# Side-chain replacements in a minibinder against CheW

A methionine on a β-strand marks the binding site on the target, the CheW protein from Methylovorus. Around it lie neighbouring strand residues, a proline-containing loop and the tail of the chain. The binder is a 68-residue miniprotein with two helices joined by a loop. Nothing here has been assayed: all structures and effects on binding are model predictions.

Target sequence: MARLNLHEYQQDILARLQEVTANAGSTSSSRLGVEVGGQHWLINLRDISEVLPVPDISPVPLTRSWFLGMANVRGNLYGITDLAAFMGGPFTSMTAQSRILLVHERYQVNAALLIDRLVGLRTLESMTVQTPEPGEPDTHGEHYKDEHGQVWQVLALEGLLTGSEFMQVAA

Starting binder sequence: LQREFRRLVREVWRPNYREMKRIEREARRRGFSEEAVEYLMPLSWMRFLRELQERWNEILRERAEAAQ

Modelled complex:
């Protein structure tokens, strides 16, 4: 049977990112489903400009362990951060499924985030918000359950990208 | 070309790293809080990125000219 066409899938993601950006503020219920640190996360499409295979990464000495180095993507330079490691989890193992998410240029940080894999586009409308059970601390952000019972966590990239720690790559 | 990029990254980073650490030491010597010192780091990172991009663009232009 025909193999999954990764190029077409990535182009669909790009087209959706452009559409969401153009319609920001009206019906932004679409999310990018990704795997980070072995867990399922929902990322706002407005925070990401592209999803790409992992490029060659040039290490930078004397930098934090979660900072993997610099990459040249079509002439533009990006700092590559291991998102799982940055968030305090295990380092990402590089596989054929690994991707980088280019951070949207409105943040002006020239950064990309390494993830375990791209799961696909999701809509919050098809999911059920999970309410913390009585007595549970509400410290982990919003959780959603999809129609297959998979639990997703919301990853608030804006706060991460604008925080002081993200730009402190020097060790 | 990738080996040249890797060499350039290290060449540009070394002086920027030293300057970043010099700025940290001077700010602490002047009594700035740790929070204020942390606010200076994005400026140093942006300087590194700008310099690296400028140097890389120059290399790419030189290669394009040599190919003509």

Each variant makes one replacement in the working design, the best binder so far, and is compared with it.

## Tryptophan 13 to asparagine

Against the working design, the tryptophan 13 to asparagine variant loses heavily on predicted affinity. Trp13, on the first helix, packs against target Val60, Pro61, Thr63 and Ala170 and hydrogen-bonds to the Pro61 backbone. The variant has no reliable placement. Asparagine is probably too small and polar to bridge the target's loop and tail.

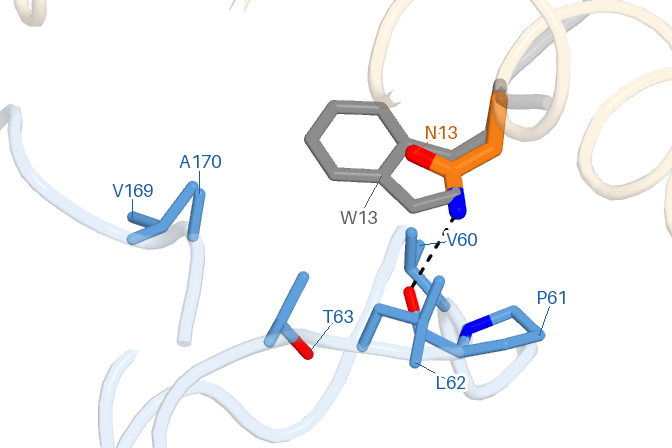
Tryptophan 13 (gray) to asparagine (orange), with target residues including Val60, Pro61, Thr63 and Ala170 in blue. Dashes in these pictures mark polar contacts in a single prediction; the description keeps to bonds found in a majority of the models.

## Leucine 52 to lysine

If the binder takes on lysine in place of leucine 52, its engagement with the target will likely be severely impaired. From the second helix, Leu52 rests on target Met70 and Leu77. The variant's position is uncertain, plausibly because a charged side chain suits this nonpolar patch poorly.

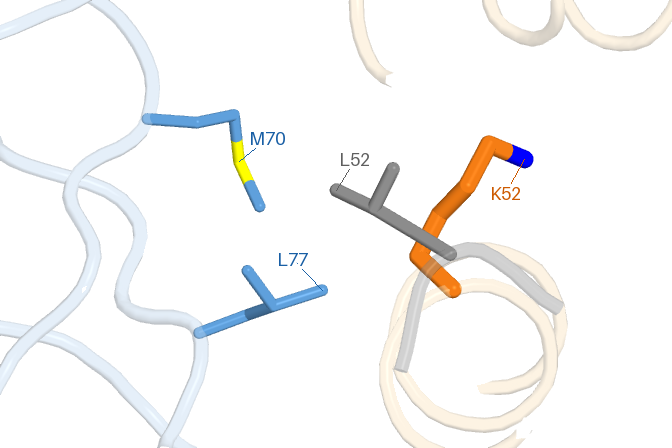
Leucine 52 to lysine, beside target Met70 and Leu77.

## Glutamine 53 to alanine

With glutamine 53 changed to alanine, predicted binding is greatly diminished. Gln53, on the second helix, hydrogen-bonds to the backbone of target Gly75 and Leu77 and also packs against Leu77. A methyl group cannot make those bonds, which may explain why no dependable complex emerges.

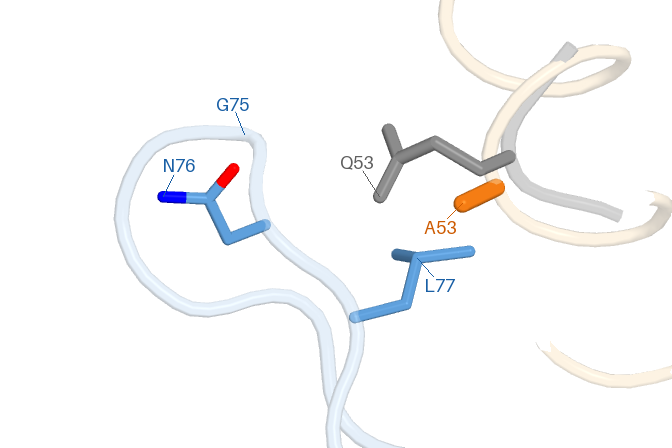
Glutamine 53 to alanine, laid onto the earlier design's pose near target Gly75, Asn76 and Leu77.

## Leucine 49 to asparagine

The leucine 49 to asparagine variant loses to the working design on computed affinity. Leu49, on the second helix, sits against target Met70, whereas asparagine only grazes Met70, Leu77, Val109 and Asn110. Binder Phe5 also leaves target Asn72. A polar amide seems a poor substitute for hydrocarbon against methionine.

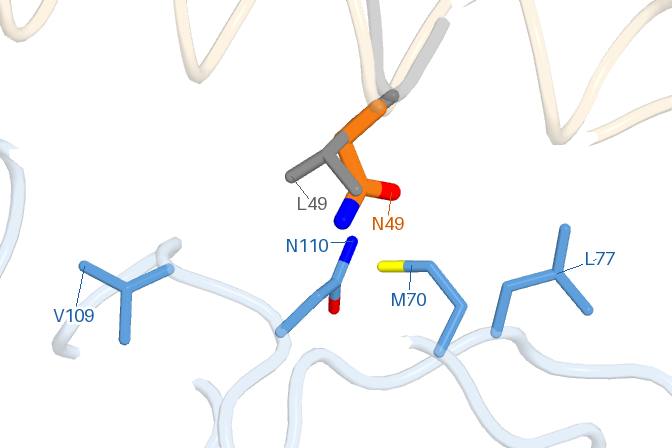
Leucine 49 to asparagine, with target Met70, Leu77, Val109 and Asn110.

## Tyrosine 17 to lysine

Replacing tyrosine 17 with lysine is expected to impair engagement sharply. Tyr17, on the first helix, lies against target Leu62 and Ala170 and hydrogen-bonds to the Ala171 backbone. The variant cannot be placed with confidence. Lysine can donate hydrogen bonds but lacks the flat ring that presumably suits these nonpolar neighbours.

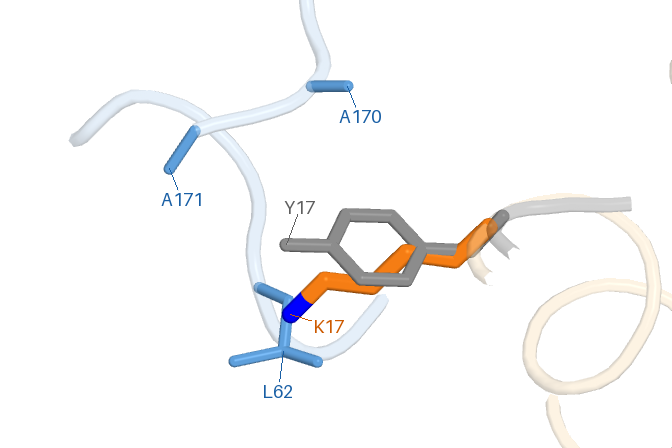
Tyrosine 17 to lysine, laid onto the earlier design's pose near target Leu62, Ala170 and Ala171.

## Glutamine 53 to phenylalanine

Changing glutamine 53 to phenylalanine strongly diminishes modelled binding. A phenyl ring could in principle pack against target Leu77, but it cannot reproduce the hydrogen bonds to the Gly75 and Leu77 backbone. No trustworthy pose results, suggesting that nonpolar bulk does not compensate for the amide.

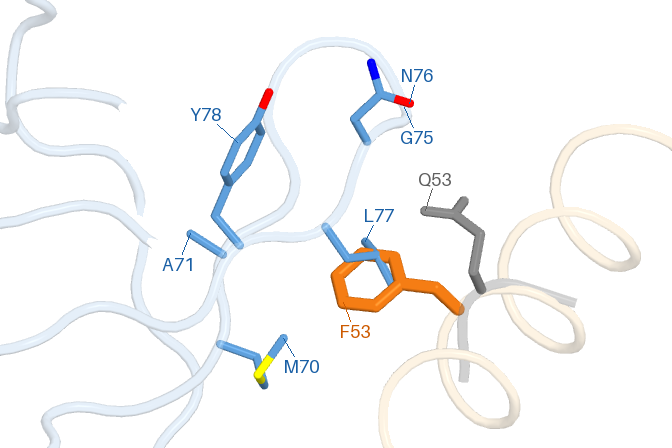
Glutamine 53 to phenylalanine, laid onto the earlier design's pose near target Gly75, Asn76 and Leu77.

## Arginine 10 to glutamine

The arginine 10 to glutamine variant roughly ties with the working design on predicted affinity. Arg10, on the first helix, only brushes target Pro61. Glutamine packs against it and hydrogen-bonds to the Pro59 backbone, while binder Phe5 loses target Asn72. The added contacts bring no clear benefit, so Arg10 stays.

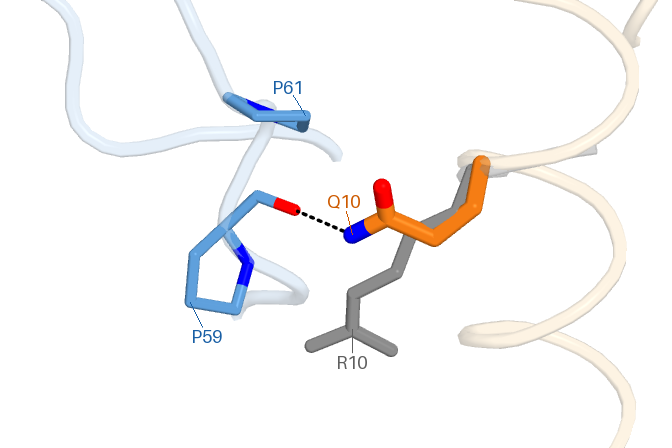
Arginine 10 to glutamine, beside target Pro59 and Pro61.

## Valine 9 to isoleucine

If valine 9 becomes isoleucine, engagement will likely be preserved. Val9, on the first helix, meets target Met70. Isoleucine keeps that contact and reaches Val60, while binder Arg6 loses target Ser58. The site appears to accept either branched hydrocarbon, and the working design keeps valine.

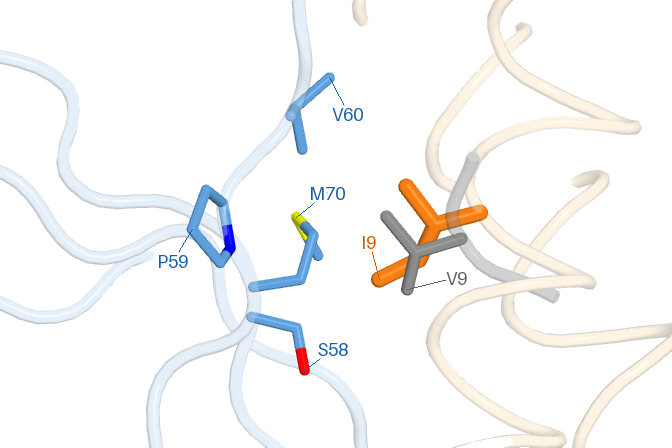
Valine 9 to isoleucine, with target Ser58, Pro59, Val60 and Met70.

## Tyrosine 17 to isoleucine

With isoleucine in place of tyrosine 17, predicted binding falls steeply. Isoleucine is nonpolar, like target Leu62 and Ala170, but is shorter than tyrosine and has no hydroxyl for the Ala171 backbone. As with lysine, the pose is unresolved, so the position probably needs tyrosine's combination of ring and polar tip.

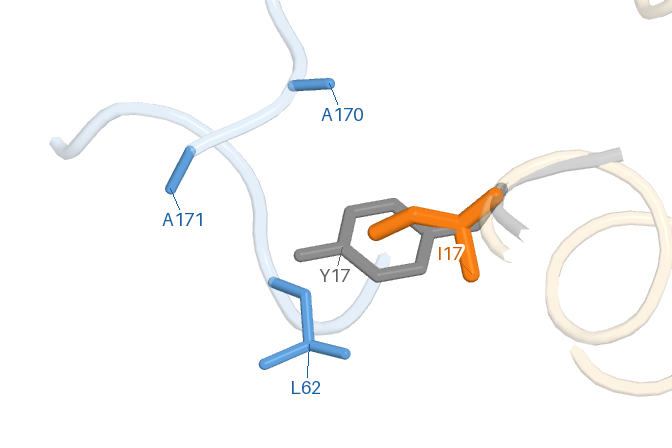
Tyrosine 17 to isoleucine, laid onto the earlier design's pose near target Leu62, Ala170 and Ala171.

## Arginine 6 to glutamine

The arginine 6 to glutamine variant about matches the working design on computed affinity. Both side chains lean from the first helix onto target Ser58, so the charge appears dispensable. Binder Phe5 again loses target Asn72, with no apparent cost. Arg6 is retained.

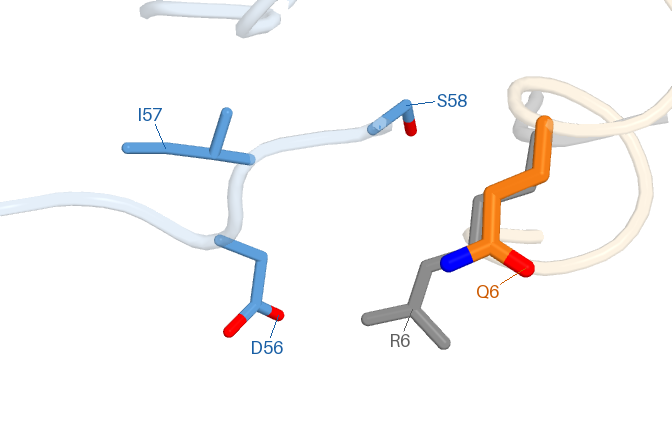
Arginine 6 to glutamine, beside target Asp56, Ile57 and Ser58.

## Glutamine 53 to tyrosine

Should the binder carry tyrosine instead of glutamine 53, engagement is expected to be badly impaired. Tyrosine can hydrogen-bond, yet this variant also lacks a credible pose. Taken with alanine and phenylalanine, the result suggests that the backbone at target Gly75 and Leu77 needs glutamine's reach and its paired donor and acceptor.

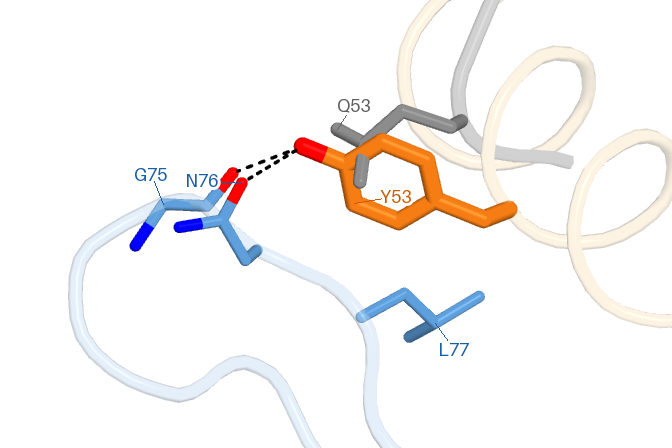
Glutamine 53 to tyrosine, near target Gly75, Asn76 and Leu77.

## Lysine 21 to leucine

Changing lysine 21 to leucine diminishes predicted binding. Lys21, on the first helix, hydrogen-bonds to the backbone of target Ala171, while leucine makes no lasting target contact. Elsewhere, binder Glu38 gains a backbone hydrogen bond with target Gln168, and binder Phe5 loses target Asn72. The lysine probably helps secure the target's tail.

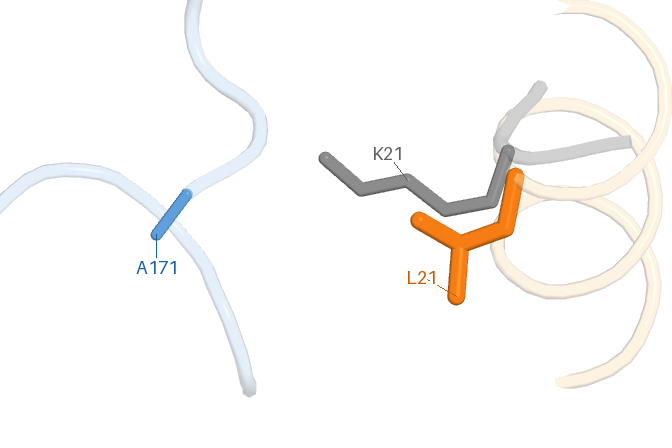
Lysine 21 to leucine, beside target Ala171.

## Phenylalanine 32 to alanine

The phenylalanine 32 to alanine variant wins by a wide margin on predicted affinity and becomes the working design. Position 32 lies in the loop between the binder's helices, where neither side chain makes sustained contact with the target. The contacts do not explain the gain, though removing the ring might alter how the helices settle together.

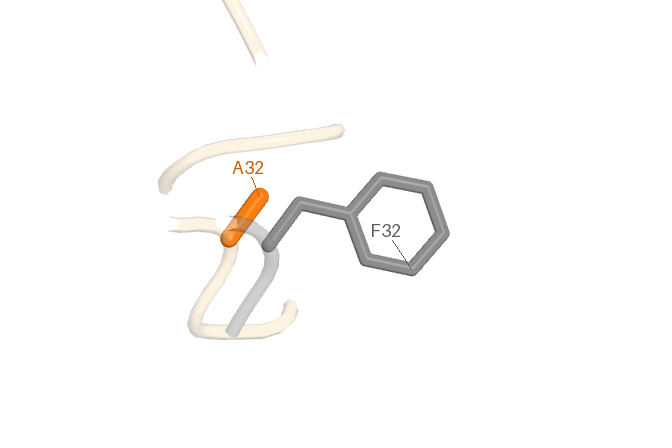
Phenylalanine 32 to alanine, with no target residue close enough to be drawn.

## Phenylalanine 5 to alanine

If phenylalanine 5 gives way to alanine, engagement will likely be greatly impaired. Phe5, on the first helix, covers target Ser58, Met70, Ala71, Asn72 and Leu77, whereas alanine merely skims Ser58. Binder Val9 and Leu60 pick up target Val60 and Gly75, respectively, and binder Gln53 stops packing against target Leu77. Alanine presumably leaves this patch underfilled.

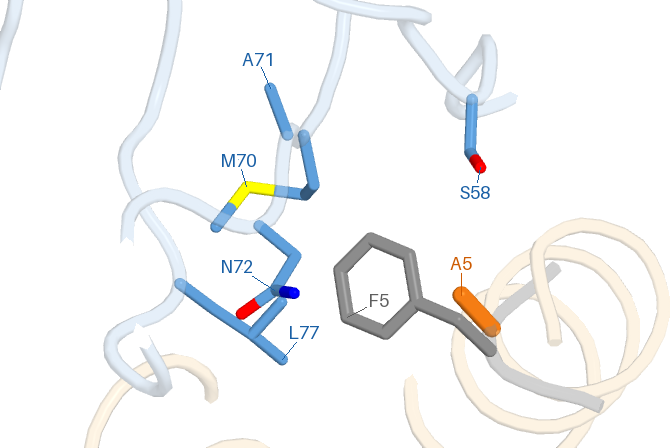
Phenylalanine 5 to alanine, with target Ser58, Met70, Ala71, Asn72 and Leu77.

## Tryptophan 45 to leucine

With tryptophan 45 changed to leucine, modelled binding is much diminished. Trp45, on the second helix, spans target Phe67, Met70, Met167 and Val169. Leucine keeps these except Met70 and adds a backbone-to-backbone hydrogen bond with Met167.

Binder Phe48 gains target Val60 and Met70, and binder Leu49 gains target Asn110. However, binder Gln2 loses target Asp56, and binder Phe5 and Trp56 lose target Asn72. These scattered changes suggest that the large indole helps seat the whole binder.

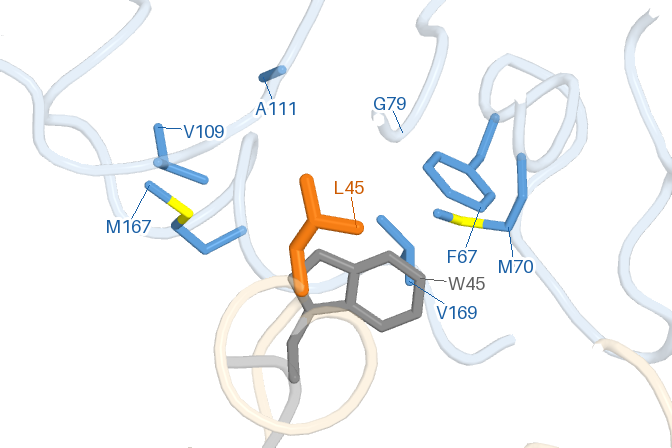
Tryptophan 45 to leucine, among target residues including Phe67, Met70, Met167 and Val169.

## Leucine 52 to valine

Against the working design, the leucine 52 to valine variant loses heavily on predicted affinity. Valine is nonpolar, but shorter than leucine and less favourable in a helix, and the variant has no well-defined pose. Together with lysine, this implies that packing against target Met70 and Leu77 takes both hydrophobicity and suitable shape.

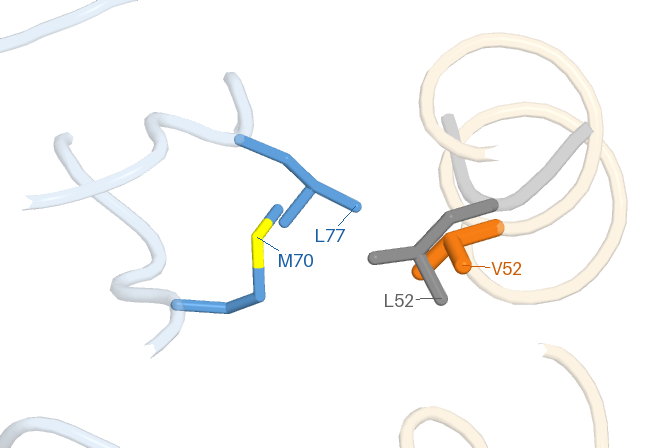
Leucine 52 to valine, beside target Met70 and Leu77.

## Phenylalanine 5 to leucine

If the binder takes on leucine for phenylalanine 5, engagement will likely be enhanced, and the replacement is carried forward. Leucine keeps target Ser58, Ala71 and Leu77 but gives up Met70 and Asn72. Binder Val9, Pro42 and Leu60 gain target Val60, Gln168 and Gly75, respectively, while binder Arg6 and Met46 lose target Ser58 and Val109.

The alanine variant shares the Val9 and Leu60 gains, so these alone cannot explain the result. Leucine plausibly fills the space that alanine leaves while fitting more easily than a ring.

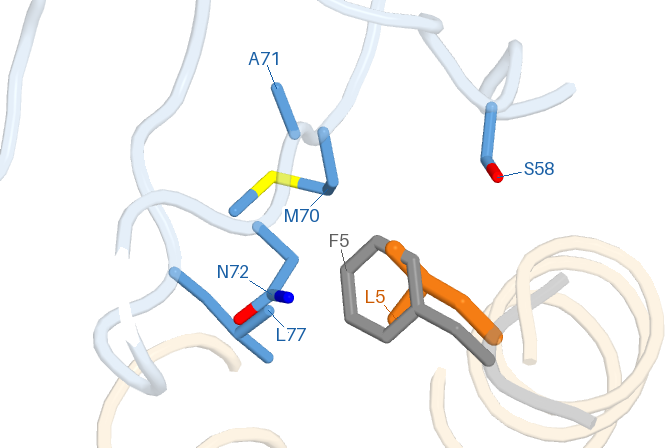
Phenylalanine 5 to leucine, with target Ser58, Met70, Ala71, Asn72 and Leu77.

## Proline 42 to methionine

Changing proline 42 to methionine enhances predicted binding, and this variant becomes the working design. Pro42, on the second helix, meets target Met167 and Gln168, whereas methionine packs only against Met167. The contacts offer no clear explanation. Methionine may mould better to Met167, or steady the helix by restoring the backbone NH that proline lacks.

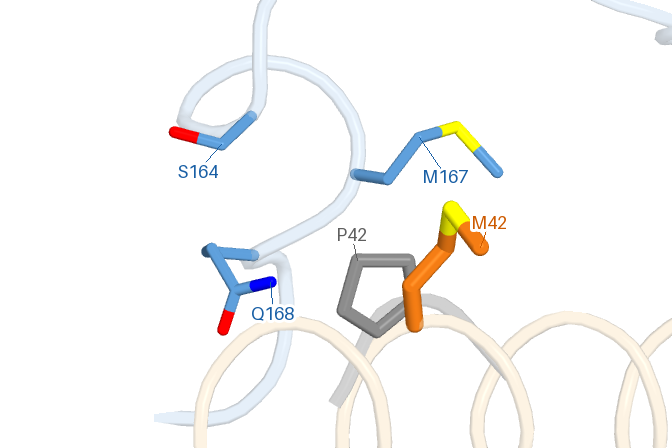
Proline 42 to methionine, near target Ser164, Met167 and Gln168.

## The resulting design

The best design combines phenylalanine 32 to alanine, phenylalanine 5 to leucine and proline 42 to methionine. Its predicted binding is far better than that of the starting binder, and its interface is modelled with confidence.

Final binder sequence: LQRELRRLVREVWRPNYREMKRIEREARRRGASEEAVEYLMMLSWMRFLRELQERWNEILRERAEAAQ

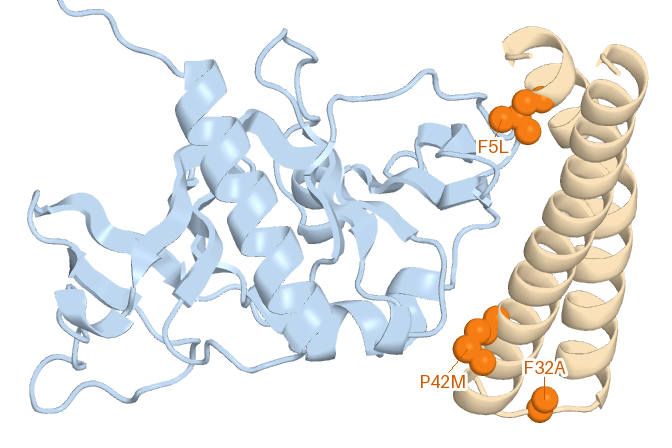
The final complex, with the target pale blue, the binder pale orange and the side chains that differ from the start as orange spheres.

## What the target wants from a binder

The predictions favour nonpolar side chains of suitable size over the target strands around Met70 and Leu77: leucine at binder positions 5, 49 and 52, and valine or isoleucine at 9. They also favour large aromatics, with binder Trp13 and Tyr17 bridging the target's loop and tail, and binder Trp45 against target Phe67 and Val169.

The preferred polar groups bond to target backbone: binder Gln53 to Gly75 and Leu77, Trp13 to Pro61, and Tyr17 and Lys21 to Ala171. Methionine is preferred to proline at binder position 42, beside target Met167, and alanine to phenylalanine at 32, away from the interface. Positions 6 and 10 accept arginine or glutamine.

The predictions argue against putting polar or charged groups over target Met70, shrinking binder Trp13, Tyr17, Trp45 or Leu52, reducing position 5 to alanine, or removing the side chains that hydrogen-bond to the target's backbone.